The target, a DUF4170 domain-containing protein, has the sequence: MAHDSEKKQRLHLVFGGELATLTGVQFRDLENLDIVGIFPDYESAHVAWKAKAQMTVDNAHMRYFIVHMHRLLDPEAK

The starting binder, a nanobody, has the sequence: DVQLVESGGGLVQAGGSLRLSCAASGFTVSKYFMYWGRQAPGKGREWVSGISAKTGITYYASSVKGRFTISRDNAKNTLYLQMNNLKPEDTALYYCATLRFGSGGPLDISVYWGQGTQVTVSS

Here is the predicted structure of the unmutated complex.
């Protein structure tokens, strides 16, 4: 049975930007990233990610990511 | 030297309002994603609201949508959280935070938090 502690949000960050090369994962300009948002679950993050990927399909260097990271919410996480 | 200092917390009756401030130093608030989290006694930290860097698009947890408004004042380098129609469930230590991306790839992300400001909502 679940104990009485609350469940953590499982935050997902969606972000993107132009990659410096088509074969790498380094961004061209860290100051100009598109931070789409932080979402409480993968399903809502995926909807936002897909919308952005579709809007930028004509730019081969544009790449969007979904990351789940505990430290987006928990300062003690690594 | 990133620093985030929250203020504006206090004791308020249910149904009331408060505006929290997050004074930032060491960076420009409009260049980074900014957000608020909160932590009630004995519970884990909960994400509340965020605002995107350049475009200022706002995001809210379902528990606060329609009652809270995140904003920023770029001239004062300050993030705000306007809290209306407060409920006892909103009682928590409120923290602001920001994200920084490094050059080590898309997972090179650092999060900086302030020390928090207490909000107590009495019935």
């Amino acid at each position: 049975m679940a104990h009485d502690s609350e469940k953590k949000q499982r935050l997902h960050l969606v972000f993107g930007g132009e990659l410096a090369t088509l074969t790498g994962v380094q961004f061209r300009d860290l100051e100009n990233l598109d931070i789409v948002g932080i979402f409480p679950d993968y399903e809502s993050a995926h909807v936002a990610w897909k919308a952005k990927a579709q809007m930028t399909v004509d730019n081969a260097h544009m790449r969007y990511f979904i990351v789940h990271m505990h430290r987006l919410l928990d300062p003690e996480a690594k | 030297d990133v620093q985030l200092v929250e203020s504006g917390g206090g004791l308020v009756q249910a149904g009331g309002s408060l505006r929290l401030s997050c004074a930032a130093s060491g960076f420009t608030v409009s260049k980074y994603f900014m957000y608020w989290g909160r932590q009630a006694p004995g519970k884990g930290r909960e994400w509340v609201s965020g605002i995107s860097a350049k475009t200022g698009i706002t995001y809210y947890a379902s528990s606060v949508k329609g009652r809270f408004t995140i904003s920023r004042d770029n001239a004062k380098n300050t993030l705000y959280l306007q809290m209306n129609n407060l409920k006892p469930e909103d009682t928590a230590l409120y923290y602001c935070a920001t994200l920084r991306f490094g050059s080590g790839g898309p997972l090179d992300i650092s999060v900086y938090w302030g020390q928090g400001t207490q909000v107590t909502v009495s019935s």

The site is largely hydrophobic. The target's strands present L13, F15, I35, I38 and F65, a helix adds M69, L72 and L73, and loops supply further apolar and polar residues. Both chains are numbered sequentially, without an antibody scheme. All structures and outcomes here are computed, and none has been tested experimentally.

The first design carries F33V in CDR1, where the phenylalanine lies against target I35, G37 and I38. Predicted affinity is essentially unchanged, and the start remains the running best. Valine reaches the same residues, which suggests that a ring is dispensable here.

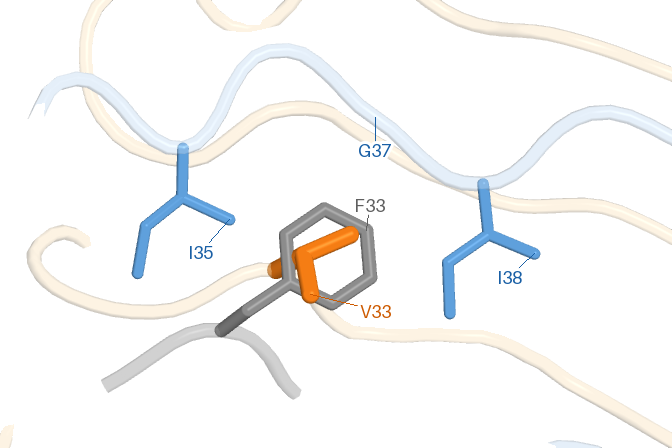
F33V beside target I35, G37 and I38, with the old side chain gray, the new one orange and target residues blue. The close-ups each come from a single predicted structure, whose polar contacts are dashed; the text counts only contacts that most of the models share.

L99F and F101V alter CDR3, where L99 touches target L13 and F101 meets target F15, L33 and I35. Predicted affinity rises, and both mutations are carried forward. F99 spans target L13, I35, I38 and L72, while V101 meets target F15, F27 and L33. Relocating the ring may fill the hydrophobic surface better, though neither mutation can be credited alone.

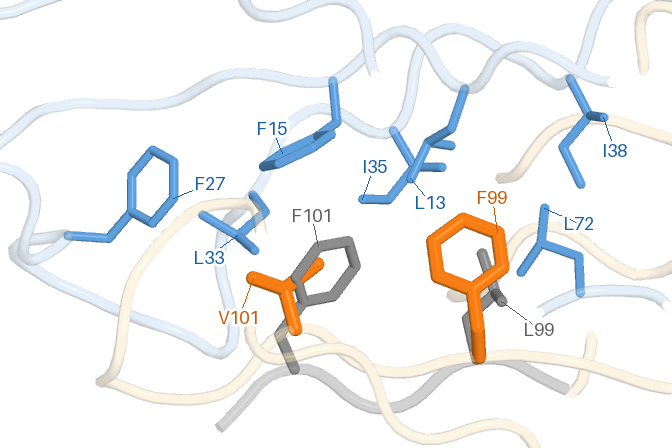
L99F and F101V among target L13, F15, F27, L33, I35, I38 and L72.

The next design combines F33M, P106M and L107W. F33 rests on target I35, G37 and I38; in CDR3, P106 contacts target F15 and F65, and the L107 backbone hydrogen-bonds to target R71. It scores below the running best. M33 loses target G37, M106 takes over the R71 bond but loses F15, and W107 finds no stable contact, perhaps because it is too bulky.

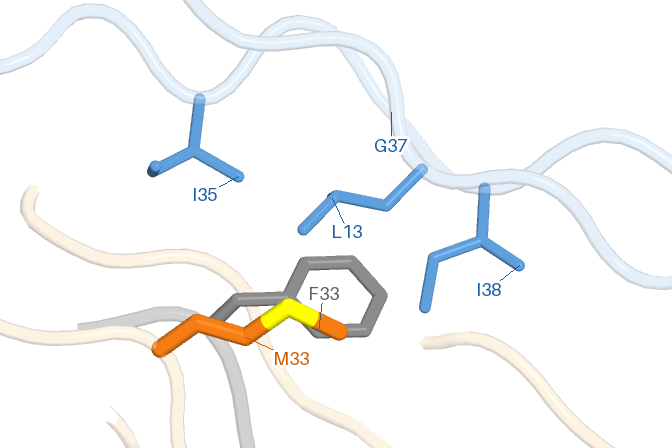
F33M with target L13, I35, G37 and I38.

V101L, P106G and L107P change the valine on target F15, F27 and L33, the proline on target F15 and F65, and the leucine bonded to target R71. Predicted affinity falls sharply. No reliable binding arrangement emerges, so contacts cannot identify the cause.

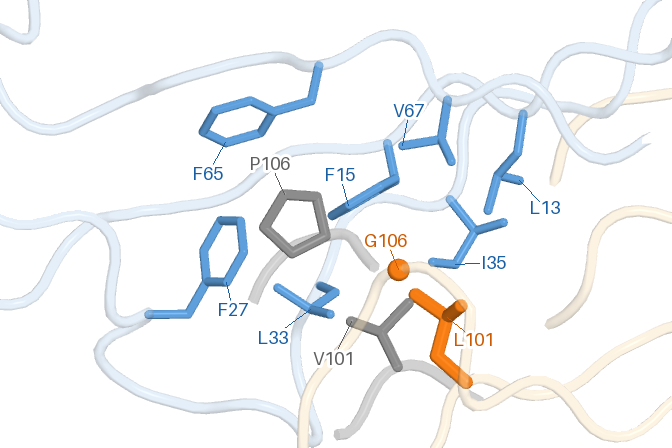
V101L and P106G near target F15, F27, L33 and F65.

F33K and Y35F modify CDR1. F33 covers the target strand around G37, while Y35 touches target I38 and L72 and hydrogen-bonds to the L72 backbone. The calculation strongly disfavors the pair and cannot place the binder with confidence. A charge against apolar residues and the loss of the tyrosine hydroxyl are both plausible costs.

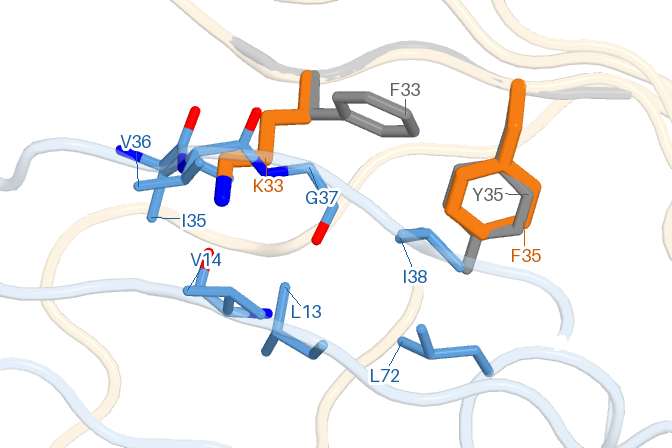
F33K and Y35F laid onto the earlier pose, near target I35, G37, I38 and L72.

G104S and P106A replace a CDR3 glycine that grazes target V25 and the proline against target F15 and F65. The pair is predicted to weaken binding. S104 only brushes target Q26 and A106 holds no steady contact, so lost packing may be responsible, even though binder I109 picks up target F15.

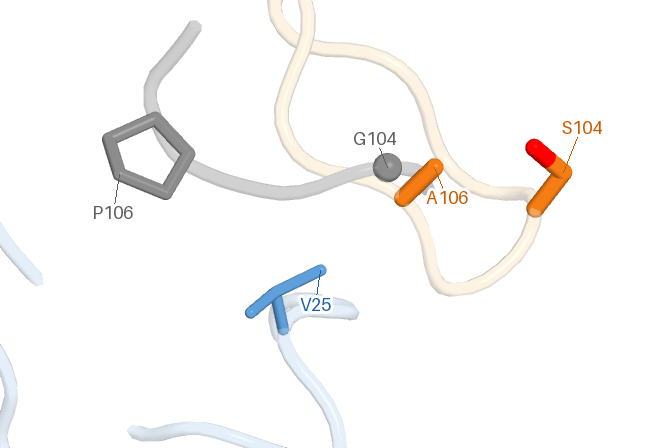
G104S and P106A near target V25, with the old binder laid onto the new pose.

In CDR2, A53P replaces an alanine with no consistent target contact. The design scores above the running best and succeeds it. P53 now lies against target I35, and binder I109 gains target L72. The proline ring probably adds apolar contact and may also stiffen the loop.

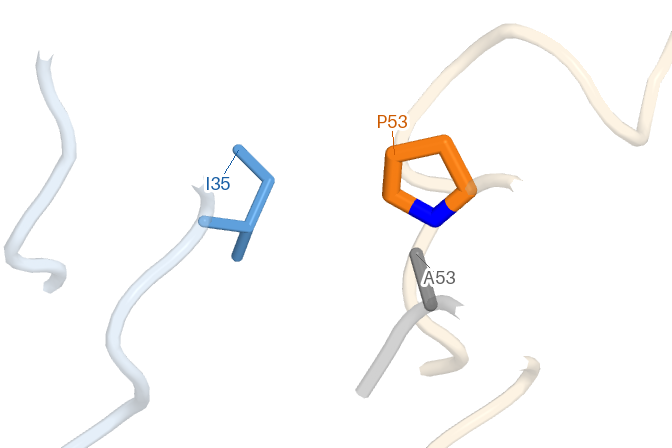
A53P beside target I35.

P53M and Y59L then change that proline on target I35 and the CDR2 tyrosine over target G37 and I38. Predicted affinity falls. M53 makes no lasting contact and L59 scarcely reaches target I38, suggesting that these side chains fit the strand less well than the rings they replace.

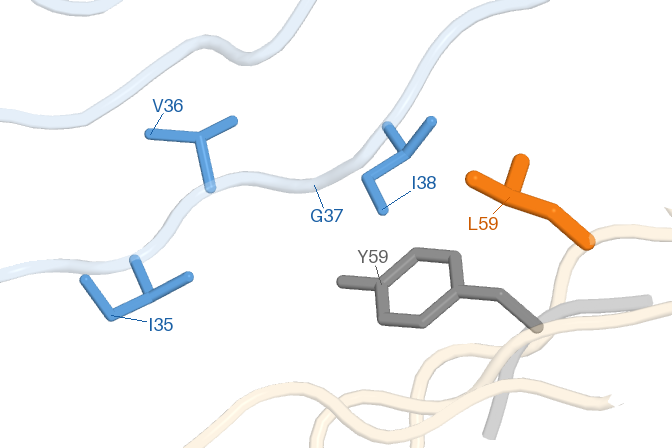
Y59L alongside target I35, V36, G37 and I38.

G105P alters a CDR3 glycine in marginal contact with target V25. The calculation shows no clear preference, and the running best stands. P105 only skims target T23 and V25, while contact with target F65 passes from binder P106 to L107, apparently with little net gain.

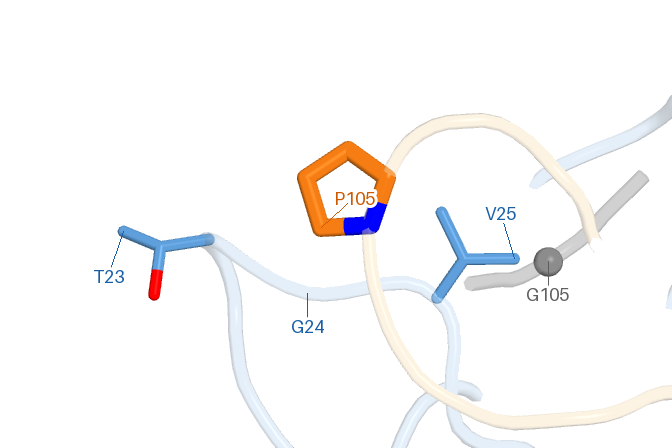
G105P near target T23, G24 and V25, with the old binder laid onto the new pose.

Y35I, on its own, replaces the tyrosine that packs against target L72 and bonds to its backbone. The mutation is predicted to weaken binding. The isoleucine touches target I38 instead, and binder W47 loses target I38 and M69. An aliphatic side chain seems unable to substitute for tyrosine's reach and hydroxyl group.

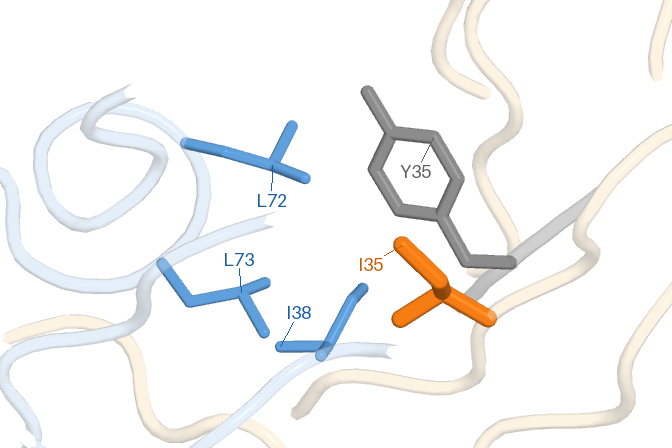
Y35I with target I38, L72 and L73.

S52N, P106G and S110I come together. Neither S52 in CDR2 nor S110 in CDR3 steadily touches the target, while P106 rests on target F65. Predicted affinity rises, and all three enter the running best. N52 packs against target I35 and hydrogen-bonds to its backbone, G106 grazes target V25, and I110 has no stable partner. Binder L107 gains target F65 and a backbone bond to target R71. The asparagine's bond and a more pliable CDR3 could both contribute, but their effects are not separated.

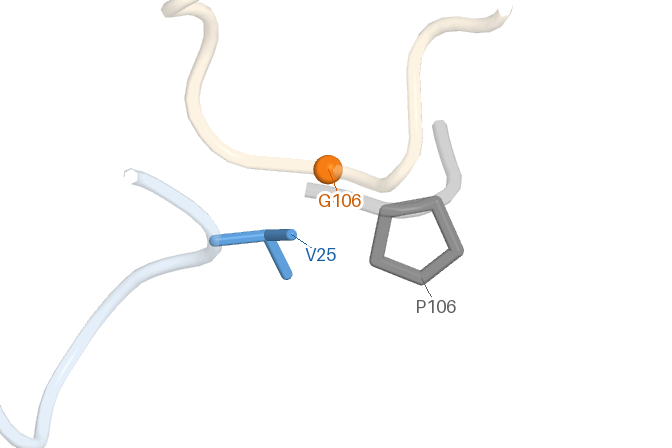
P106G near target V25, with the old binder laid onto the new pose.

Y35L, G102W and G105I replace the tyrosine bonded to target L72 and two CDR3 glycines that lightly touch target V25. The design scores far below the running best, with no dependable model of the complex. Leucine cannot make the tyrosine's hydrogen bond, and the larger side chains may crowd the loop.

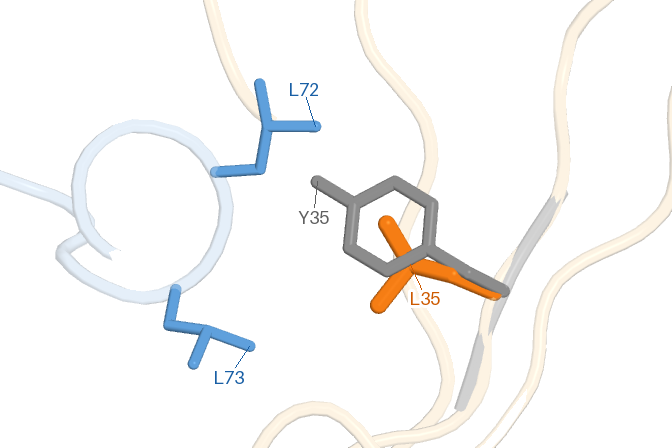
Y35L laid onto the earlier pose, beside target L72 and L73.

V101L, now alone, lengthens the side chain that sits on target F15 and F27. The calculation disfavors it. Leucine keeps both partners and adds target L30, and binder I109 gains contacts while binder W113 loses target L73. These contacts do not clearly explain the result.

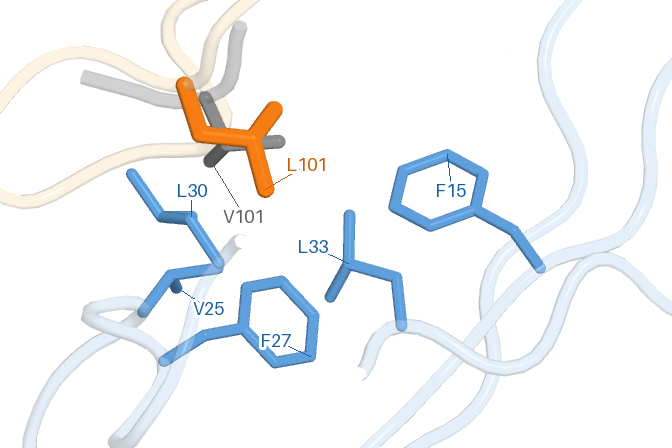
V101L among target F15, V25, F27, L30 and L33.

Y32D, F33D and G102R introduce charges. In CDR1, Y32 packs against and hydrogen-bonds to target E31, and F33 covers target L13, I35 and I38; G102 brushes target V25. Predicted affinity falls steeply. The binder shifts, D32 and R102 lack steady contacts, and D33 hardly reaches the strand. Aspartates beside a glutamate and an apolar patch probably cost more than a new salt bridge from binder K54 to target D34 returns.

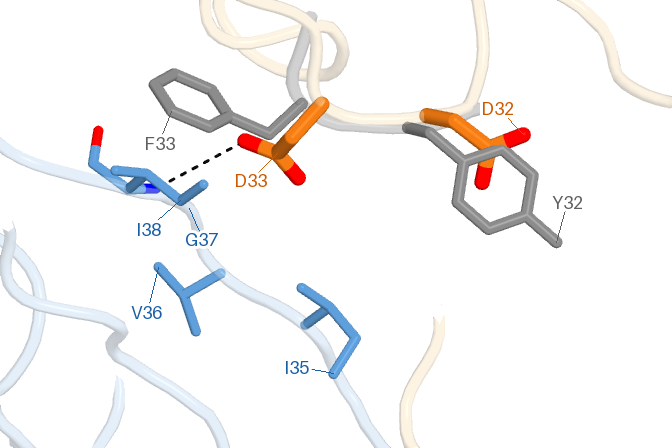
Y32D and F33D near target I35, V36, G37 and I38, with the old binder laid onto the new pose.

G106A and L107P change the glycine near target V25 and the leucine that contacts target F15 and F65 and bonds through its backbone to target R71. This design scores below the running best. A106 reaches target F65 and P107 retains the bond, but the leucine's packing on both aromatic rings is gone, which is the likely cost.

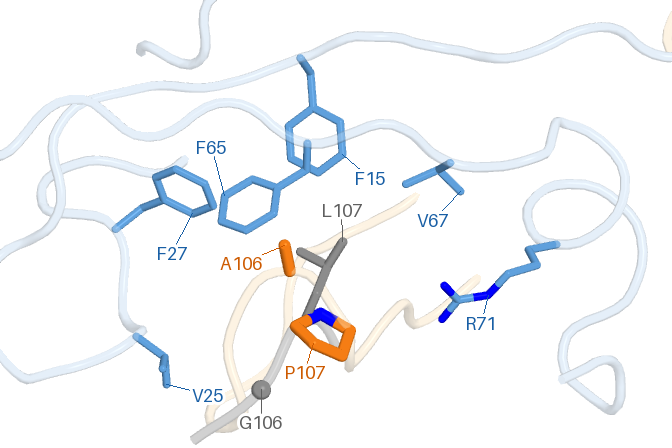
G106A and L107P with target F15, V25, F65 and R71.

Y35I and Y59F replace the tyrosine bonded to target L72 and the one lying on target G37 and I38. Together they are predicted to weaken binding greatly, and the binder's placement becomes uncertain. Y35I was already unfavorable alone in an earlier background, but the share due to Y59F is unknown.

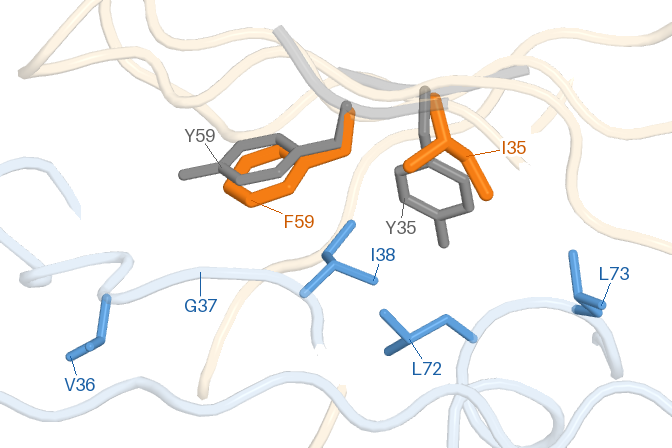
Y35I and Y59F laid onto the earlier pose, near target G37, I38, L72 and L73.

The best design overall carries S52N, A53P, L99F, F101V, P106G and S110I. It scores far above the start, although its predicted interface is only moderately confident. Its sequence is: DVQLVESGGGLVQAGGSLRLSCAASGFTVSKYFMYWGRQAPGKGREWVSGINPKTGITYYASSVKGRFTISRDNAKNTLYLQMNNLKPEDTALYYCATFRVGSGGGLDIIVYWGQGTQVTVSS

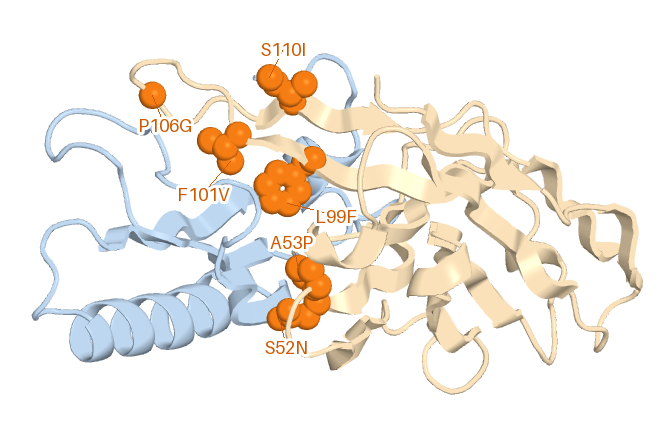
The final complex, with the target pale blue, the binder pale orange and the side chains that differ from the start as orange spheres.

Against this target, the predictions favor fitted hydrophobic packing supported by hydrogen bonds involving the backbone. In CDR3, that means an aromatic F99 over target L13, F15 and L72, a compact V101 against target F15 and F27, and an aliphatic L107 on target F15 and F65. In CDR1, position 33 suits an apolar residue such as phenylalanine or valine, and position 35 favors tyrosine, which bonds to the target's L72 backbone. In CDR2, the amide of N52 and the ring of P53 engage target I35, while Y59 covers target G37 and I38. The framework residues R45, W47 and W113 all contact target L73, though none is varied here.

The calculation disfavors isoleucine at binder position 35 and leucine at 101. It also disfavors designs that place charges at binder positions 32 and 33, enlarge G102 or replace L107, although that evidence comes only from combined mutations.